The target is primosomal replication protein N from Sutterella.

Target sequence: MNLIEISGTLTSKEEVRYTPAGIPVFEGVFHHRSELTEANRIRKLEYDFPAIAFGALAESLNKAQMGQDVNIRGFLAPRSMKSSKLIVHITELN

Starting nanobody, numbered sequentially rather than by an antibody scheme: EVQLVESGGGLVQPGRSLTLSCAASGFTFRSYDMGWYRQAPGKQRELVAAIRGSSTYYADSVKGRFTISRDNAKNSIYLQMNSLRPEDTALYYCAAAHRNDELDYYWGQGTQVTVSS

Predicted complex (target, then binder):
Amino acid sequence: MNLIEISGTLTSKEEVRYTPAGIPVFEGVFHHRSELTEANRIRKLEYDFPAIAFGALAESLNKAQMGQDVNIRGFLAPRSMKSSKLIVHITELN
Amino acid sequence: EVQLVESGGGLVQPGRSLTLSCAASGFTFRSYDMGWYRQAPGKQRELVAAIRGSSTYYADSVKGRFTISRDNAKNSIYLQMNSLRPEDTALYYCAAAHRNDELDYYWGQGTQVTVSS
């Protein structure tokens, strides 16, 4: 199981580009703010996270307005096999 | 060692044709997606044409004029460029990515195409 759900505000994005298979790519950064309970303590969270998407979803995200709030579903994985840093891979927007 | 070597660039008049070639070595050719990108001075590198198996993609600016093809026996891809325009002037790069790692590209050194009167 590798499934996450996180909210964010789009704060930056790279110019649109395509893979050598002709697939559109979105790369961007979202700002997250929330409160949640961890070990019976309230944690206030605020941070930026990078995310990518491919295909039709990438086309939609490449057209999105800066500052737009979204609910993201996806999974955690490196950007590529050469990286150990986990980022959000977007599979669905709500 | 992965190598991509482009050839076929040159100076041509508007309306003429060129064929670019890219010879690949150092990897299992059938496992890689291949494409042609171009970069004009002061602009970002953009995808021009791509091929995965028998499926092809073309940028809107070149549709109907450019044709990408692939020869697995020669480990090569080609770009047939017809009806060339001055705005097609750029350094053209061959690129390859493994189908399971589509964001880690190998690049050639590029071949210059100049379309001018």
């Amino acid at each position: 199981m590798n499934l996450i759900e996180i909210s964010g505000t789009l704060t930056s994005k790279e110019e649109v580009r395509y893979t050598p298979a002709g697939i559109p790519v979105f790369e961007g950064v979202f700002h997250h703010r929330s409160e949640l309970t961890e070990a019976n303590r309230i944690r206030k969270l605020e941070y930026d996270f990078p995310a990518i998407a491919f295909g039709a979803l990438a086309e939609s995200l490449n057209k999105a307005q800066m500052g737009q709030d979204v609910n993201i579903r996806g999974f955690l994985a490196p950007r590529s096999m050469k990286s150990s840093k986990l980022i959000v891979h977007i599979t669905e927007l709500n | 060692e992965v190598q991509l070597v482009e050839s076929g660039g040159g100076l041509v008049q508007p309306g003429r044709s060129l064929t670019l070639s890219c010879a690949a070595s150092g990897f299992t050719f059938r496992s890689y997606d291949m494409g042609w990108y171009r970069q004009a001075p002061g602009k970002q590198r953009e995808l021009v044409a791509a091929i995965r198996g028998s499926s092809t993609y073309y940028a809107d600016s070149v549709k109907g004029r450019f044709t990408i093809s692939r020869d697995n026996a020669k480990n090569s891809i080609y770009l047939q460029m017809n009806s060339l325009r001055p705005e097609d002037t750029a350094l053209y790069y061959c690129a390859a990515a493994h189908r399971n790692d589509e964001l880690d590209y190998y690049w050639g050194q590029g071949t210059q195409v100049t379309v001018s009167s």

All structures and binding effects described here are computed predictions, not laboratory measurements.

## Mutant 1

What happens when two binder CDR3 residues become tryptophan, in D101→W/L103→W?

Predicted binding is reduced, so the starting design remains the baseline. There, D101 lies against target S80 and M81 and hydrogen-bonds to the M81 backbone, while L103 rests on target V25, F54 and R79. The mutant cannot be placed reliably on the target. Two indole rings may be too bulky, but neither substitution can be blamed individually.

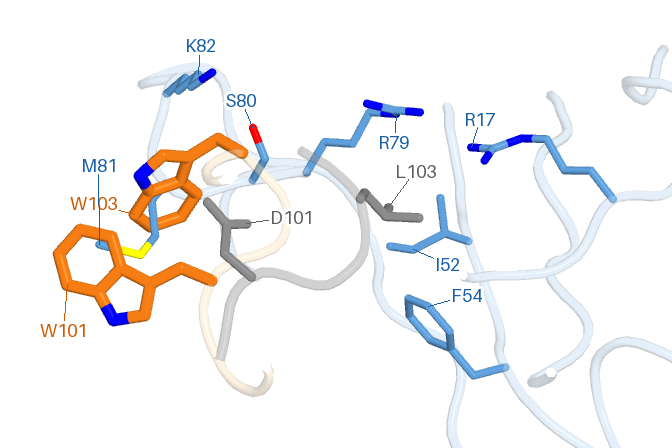
D101→W/L103→W laid onto the earlier pose near target F54, R79, S80 and M81, with old side chains gray, new ones orange and target residues blue. Here and below, any dashes link polar atoms that lie close in one sampled model; the text goes by what most predictions agree on, which may be fewer bonds.

## Mutant 2

How does the CDR3 substitution D101→L fare?

Predicted binding is essentially unchanged, and the baseline keeps D101. Leucine gives up the aspartate's contacts with target S80 and M81 and meets target F54 instead. Binder E102, D104 and Y105 pick up target M81, S80 and T19, respectively, while binder R52 loses target A21. The new packing plausibly offsets the lost hydrogen bond.

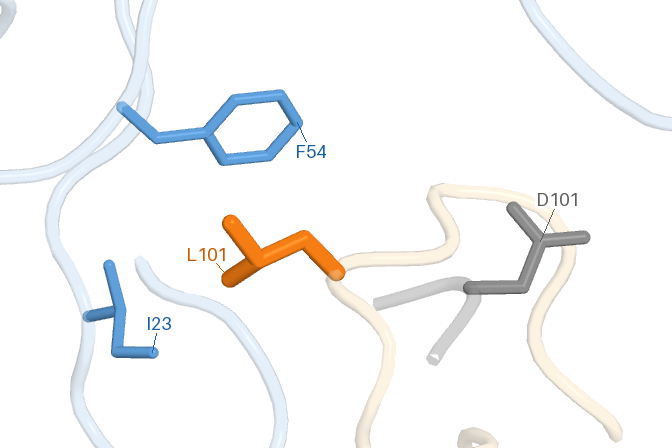
D101→L near target I23 and F54, with the old binder laid onto the new pose.

## Mutant 3

What does an aromatic ring do in CDR3, with L103→Y?

The calculation disfavors it. L103 contacts target V25, F54 and R79, whereas the tyrosine mutant has no dependable pose. A surface that suits a compact hydrocarbon side chain may accommodate a longer, rigid ring with a polar tip poorly.

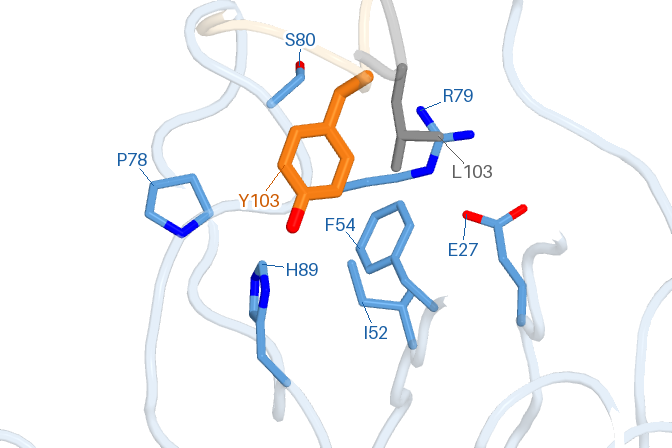
L103→Y laid onto the earlier pose, near target E27, I52, F54 and R79.

## Mutant 4

What follows from enlarging two CDR3 side chains with A97→L/E102→Y?

The result is a predicted loss. Binder A97 sits against target P20, and binder E102 only grazes target T19, P20, I23 and F54. No trustworthy complex emerges for the mutant. Crowding around the target's P20 loop is a reasonable guess, and either substitution could cause it.

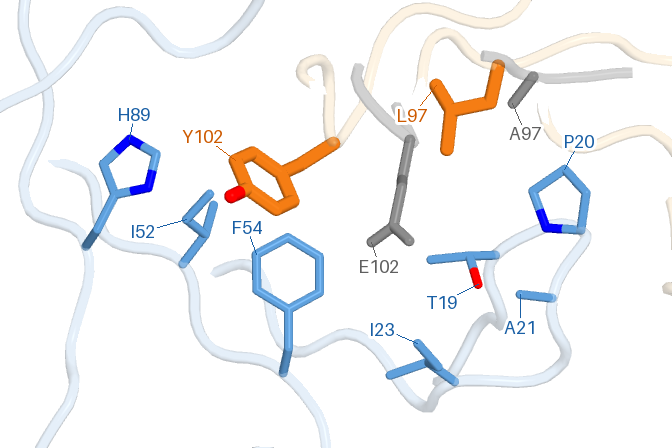
A97→L/E102→Y beside target T19, P20, I23 and F54.

## Mutant 5

How does Y57→K/D104→N, spanning CDR2 and CDR3, compare with the baseline?

Predicted binding is improved, and both substitutions enter the baseline. K57 keeps the tyrosine's contacts with target Y18 and G22. Position 104 still lies against target K82, but its hydrogen bond moves from target S80 to K82. Binder E102 gains a hydrogen bond to target T19, while binder A50 and R52 lose target P20 and A21, respectively. A neutral amide may suit the K82 loop better, though this pair does not separate the two effects.

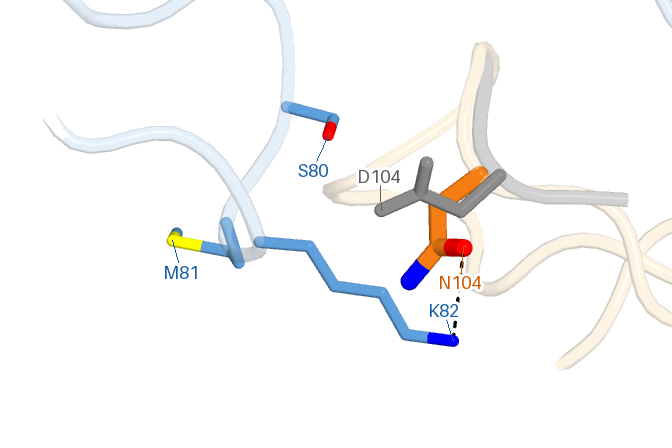
D104→N beside target S80, M81 and K82.

## Mutant 6

What is the effect of removing charges from CDR1 and CDR2 with D33→T/R52→N?

There is a large predicted loss. In the baseline, binder D33 presses against target P20 and A21, while binder R52 merely brushes target A21 and I23. The mutant yields no reliable pose. Its closer contact makes D33 a suspect, but R52 could matter for the binder's own loop shape.

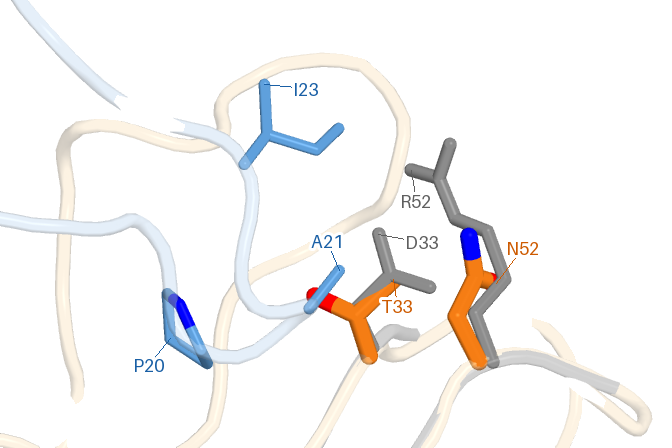
D33→T/R52→N near target P20, A21 and I23.

## Mutant 7

What comes of trimming a CDR3 ring with Y105→V?

The calculation favors it, and V105 is carried forward. The baseline's Y105 contacts target P20 and hydrogen-bonds to the backbone of target Y18. Valine keeps only the P20 contact, and binder K57 also loses Y18, but binder E102 gains a hydrogen bond to the backbone of target A21. The smaller side chain may let this target loop settle more comfortably against CDR3.

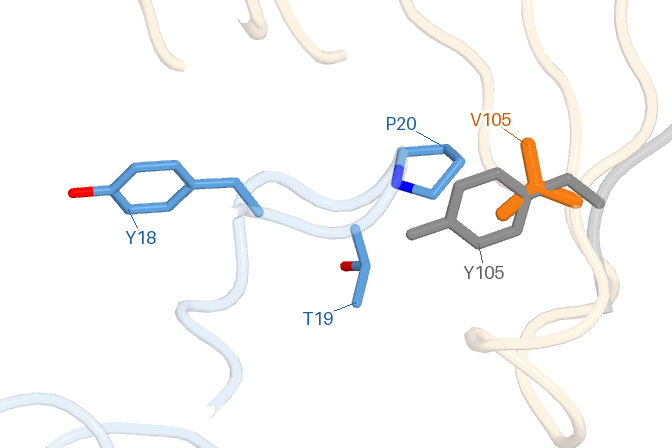
Y105→V next to target Y18, T19 and P20.

## Mutant 8

Does one extra methylene in CDR1, from D33→E, make a difference?

Yes, predicted binding is sharply reduced. Glutamate keeps the contacts with target P20 and A21 and adds hydrogen bonds to target T19 and the A21 backbone. Binder R52, A95 and L103 also gain target A21, P20 and I52, respectively. However, binder E102 loses its own bonds to T19 and A21, and framework Y37 loses its packing on P20. The longer acid seems to disturb how the target loop is seated, at a cost the added contacts do not repay.

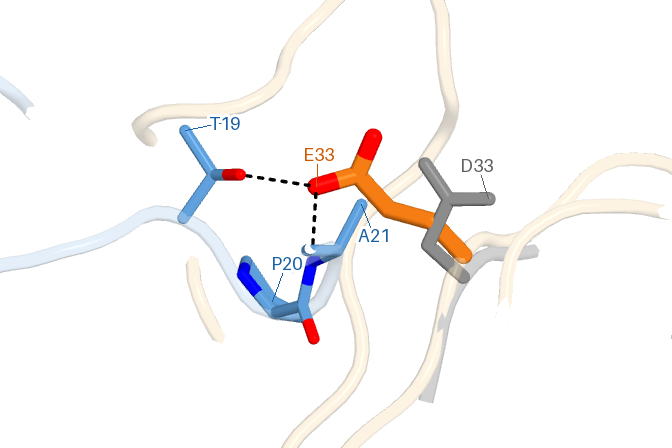
D33→E against target T19, P20 and A21.

## Mutant 9

How does E102→Y in CDR3 behave on its own?

It is strongly disfavored by the calculation. Binder E102 hydrogen-bonds to target T19 and the backbone of target A21, and with tyrosine there the binder finds no convincing placement. The ring is probably too large for the space beside this loop.

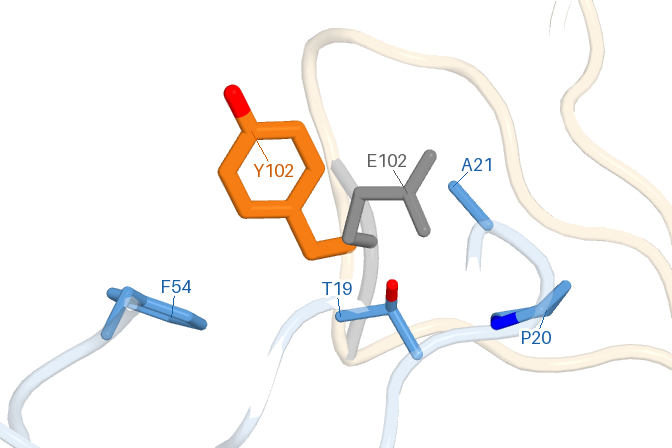
E102→Y near target T19, P20, A21 and F54.

## Mutant 10

What does reversing a CDR3 charge with D101→R do?

Predicted binding falls steeply. Aspartate contacts target S80 and accepts a hydrogen bond from the backbone of target M81, while the arginine mutant gives no credible complex. Since leucine is tolerated in an earlier baseline, arginine's length or positive charge is a likelier cause than loss of the acid alone.

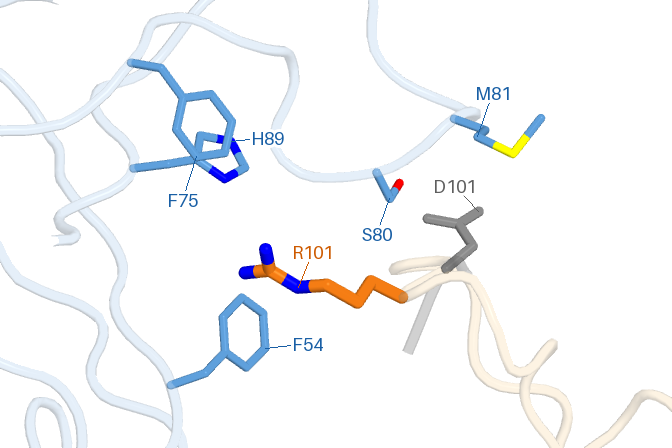
D101→R laid onto the earlier pose, near target F54, S80 and M81.

## Mutant 11

What happens when proline enters CDR3 through E102→P?

This brings a predicted gain, and P102 joins the baseline. The glutamate's hydrogen bonds to target T19 and A21 disappear, but proline stays against T19 and adds target F54. Its compact ring suits an aromatic neighbor, and its restricted backbone may hold CDR3 in a useful shape. Those hydrogen bonds appear to be replaceable.

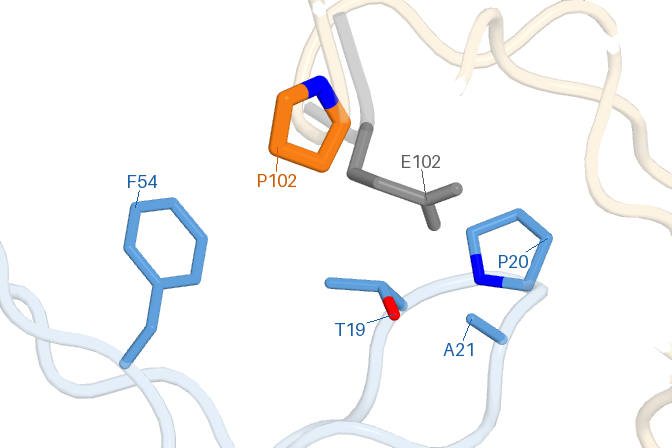
E102→P among target T19, P20, A21 and F54.

## Mutant 12

How does the binder respond to M34→W/R52→I, in CDR1 and CDR2?

Predicted binding is greatly reduced. Both original residues are peripheral: binder M34 skims target P20, and binder R52 skims target A21 and I23. These faint contacts do not explain the result, and the mutant's pose is too uncertain to help. Position 34 usually points into a nanobody's core, so tryptophan might distort CDR1, but its effect is not isolated.

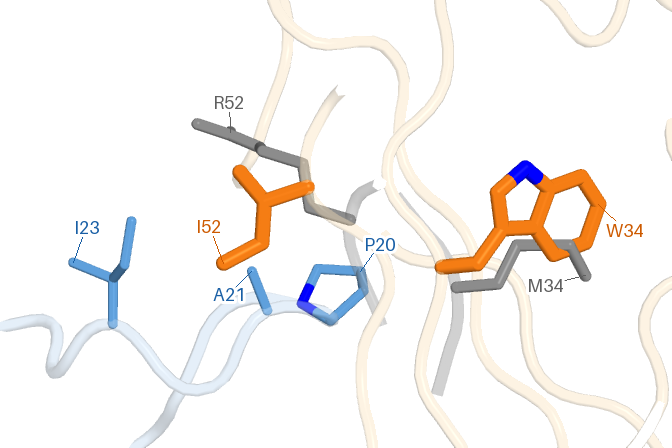
M34→W/R52→I near target P20, A21 and I23.

## Mutant 13

What results from restoring a starting CDR3 residue with N104→D?

The reversion is a predicted loss. Both side chains lie against target K82, and aspartate even adds a salt bridge to it, so the contacts alone do not account for the outcome. Perhaps the ion pair fails to repay the cost of stripping water from the charges. This comparison does isolate a preference for asparagine.

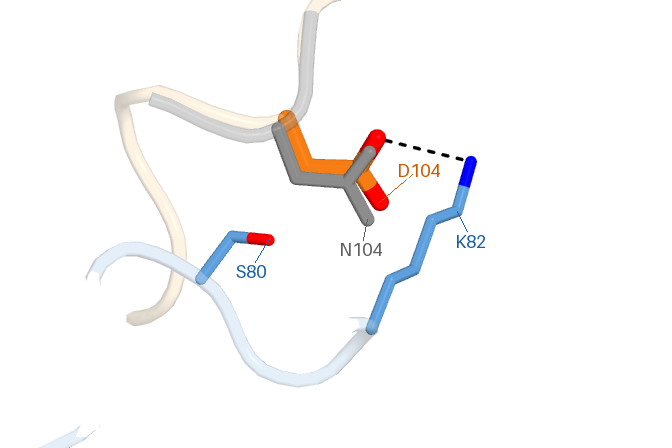
N104→D beside target S80 and K82.

## Mutant 14

What if that reversion comes with a change to its neighbor, as L103→I/N104→D?

The predicted loss is large. Isoleucine keeps leucine's contacts with target V25, I52 and R79, but trades target F54 for R17 and S80. D104 again pairs with target K82, and binder A95 gains target P20. The drop exceeds that for N104→D alone, suggesting that isoleucine adds a penalty, possibly because branching near the backbone takes it away from F54.

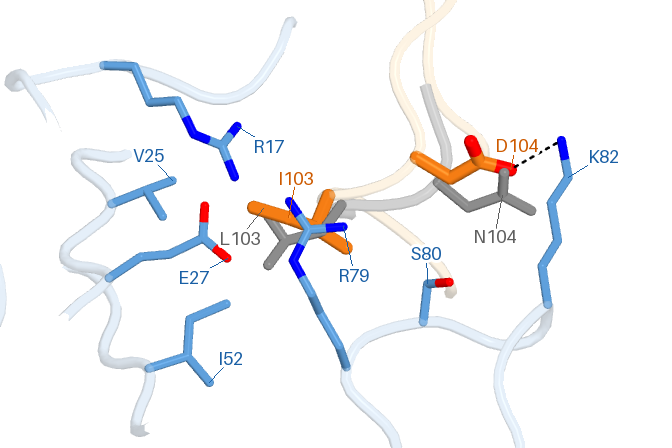
L103→I/N104→D with target R17, V25, I52, R79, S80 and K82.

## Mutant 15

Where does K57→R/P102→L, in CDR2 and CDR3, stand against the baseline?

It is disfavored by the calculation. Arginine keeps lysine's contact with target G22 and adds a hydrogen bond to its backbone. Leucine retains proline's contact with target F54 but loses target T19. That loss, or a more flexible CDR3, may outweigh the new bond, although arginine could also contribute.

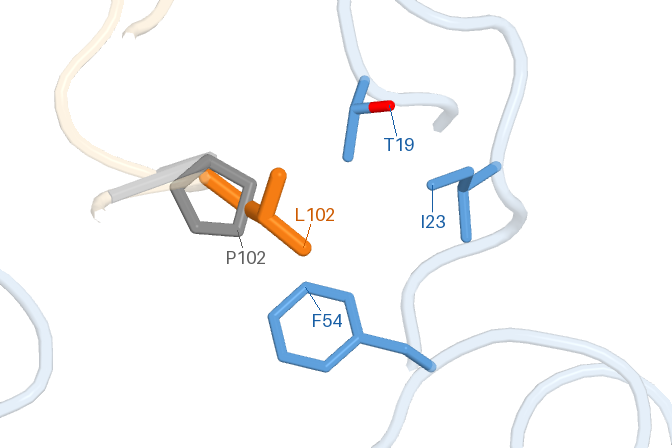
P102→L near target T19, I23 and F54.

## Mutant 16

What do a restored CDR2 ring and a longer CDR3 amide give, in K57→Y/N104→Q?

Together they reduce predicted binding. Tyrosine touches target G22 just as lysine does. Asparagine rests against target K82, whereas glutamine makes only glancing contact with target S80 and K82. A poorer fit at 104 is the more visible explanation, but a cost from tyrosine cannot be excluded.

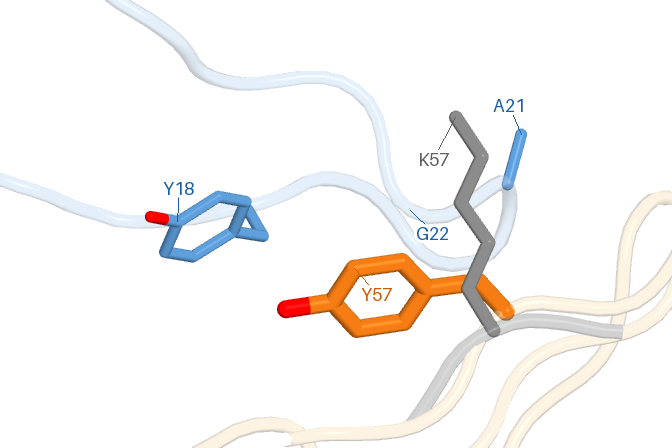
K57→Y beside target Y18, A21 and G22.

## Mutant 17

How does exchanging a CDR3 acid for a ring, D101→Y, turn out?

The calculation disfavors it heavily. D101 fits against target S80 and M81, bonding to the M81 backbone, while the tyrosine mutant has no well-defined binding position. Taken with the arginine result, this suggests little room for large side chains at 101, whether charged or not.

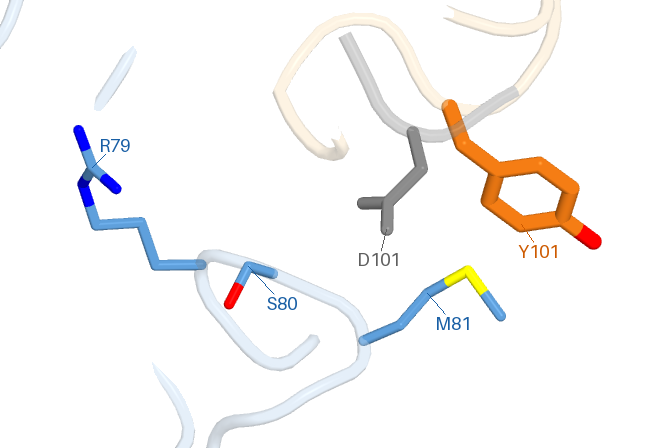
D101→Y near target R79, S80 and M81.

## Mutant 18

What does the CDR3 reversion V105→Y do now that P102 is present?

Predicted binding is reduced. Tyrosine keeps valine's contact with target P20 and regains its hydrogen bond to the backbone of target Y18. Binder K57 recovers Y18 too, but binder P102 loses target T19. As in mutant 7, the ring seems to engage Y18 at the expense of residue 102's fit against the same loop.

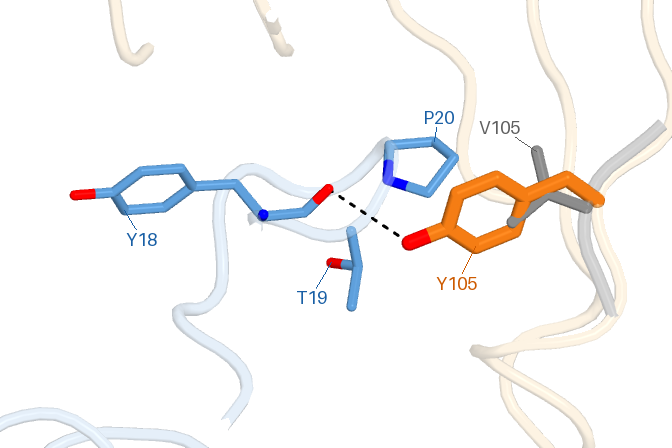
V105→Y next to target Y18, T19 and P20.

## Mutant 19

What is the outcome of M34→I/D101→N, in CDR1 and CDR3?

The pair produces a large predicted loss. Binder M34 scarcely reaches target P20, while binder D101 contacts target S80 and M81. The mutant cannot be positioned with confidence. Asparagine could in principle still accept the M81 backbone hydrogen bond, and isoleucine might disturb the binder's core, so the cause remains unresolved.

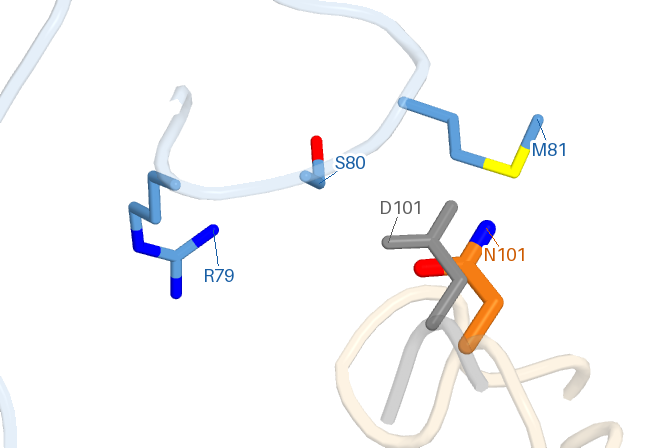
D101→N near target R79, S80 and M81.

## The resulting design

The best design is mutant 11, which carries Y57→K/E102→P/D104→N/Y105→V. Its predicted binding is greatly improved over the start, and its interface is modelled with moderate confidence.

Final sequence: EVQLVESGGGLVQPGRSLTLSCAASGFTFRSYDMGWYRQAPGKQRELVAAIRGSSTKYADSVKGRFTISRDNAKNSIYLQMNSLRPEDTALYYCAAAHRNDPLNVYWGQGTQVTVSS

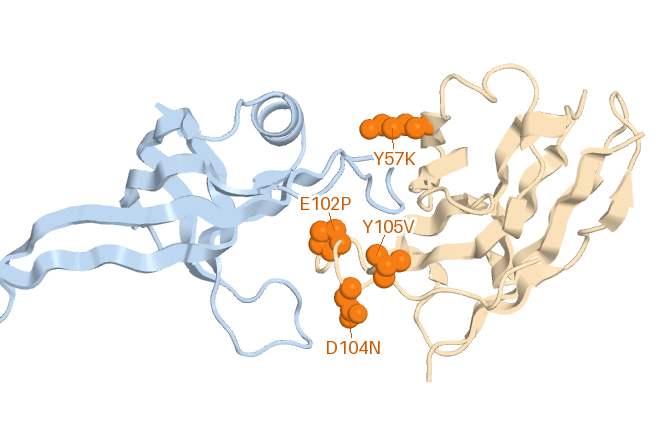
The whole final complex, with the target pale blue, the binder pale orange and the side chains that differ from the start as orange spheres.

## What this target wants

The predictions favor a close fit around the target loop from Y18 to G22. Binder D33, Y37, A97 and V105 surround target P20, with Y37 also hydrogen-bonding to the loop's backbone. Aspartate is preferred to glutamate at 33, and valine to tyrosine at 105. Binder L47, A50 and K57 line the same loop, and binder Q44 bonds to target E15. Lysine at 57 is never tested alone, and positions 37, 44, 47 and 50 are never varied.

On the target's hydrophobic strand residues, the calculation favors proline at binder position 102, spanning target T19 and F54, and leucine at 103, covering target V25, I52, F54 and R79. Along the target loop from S80 to K82, it favors short polar side chains: asparagine at binder position 104 and aspartate at 101, although leucine does about as well at 101 in the starting design.

The predictions argue against aromatic rings at binder positions 101 to 103, arginine at 101 and aspartate at 104. Substitutions at binder M34, R52 and A97 also call for caution, though they are disfavored only as members of pairs. An added hydrogen bond or salt bridge is a poor guide by itself, since here the modelled interface appears to reward compact side chains that preserve their neighbors' fit.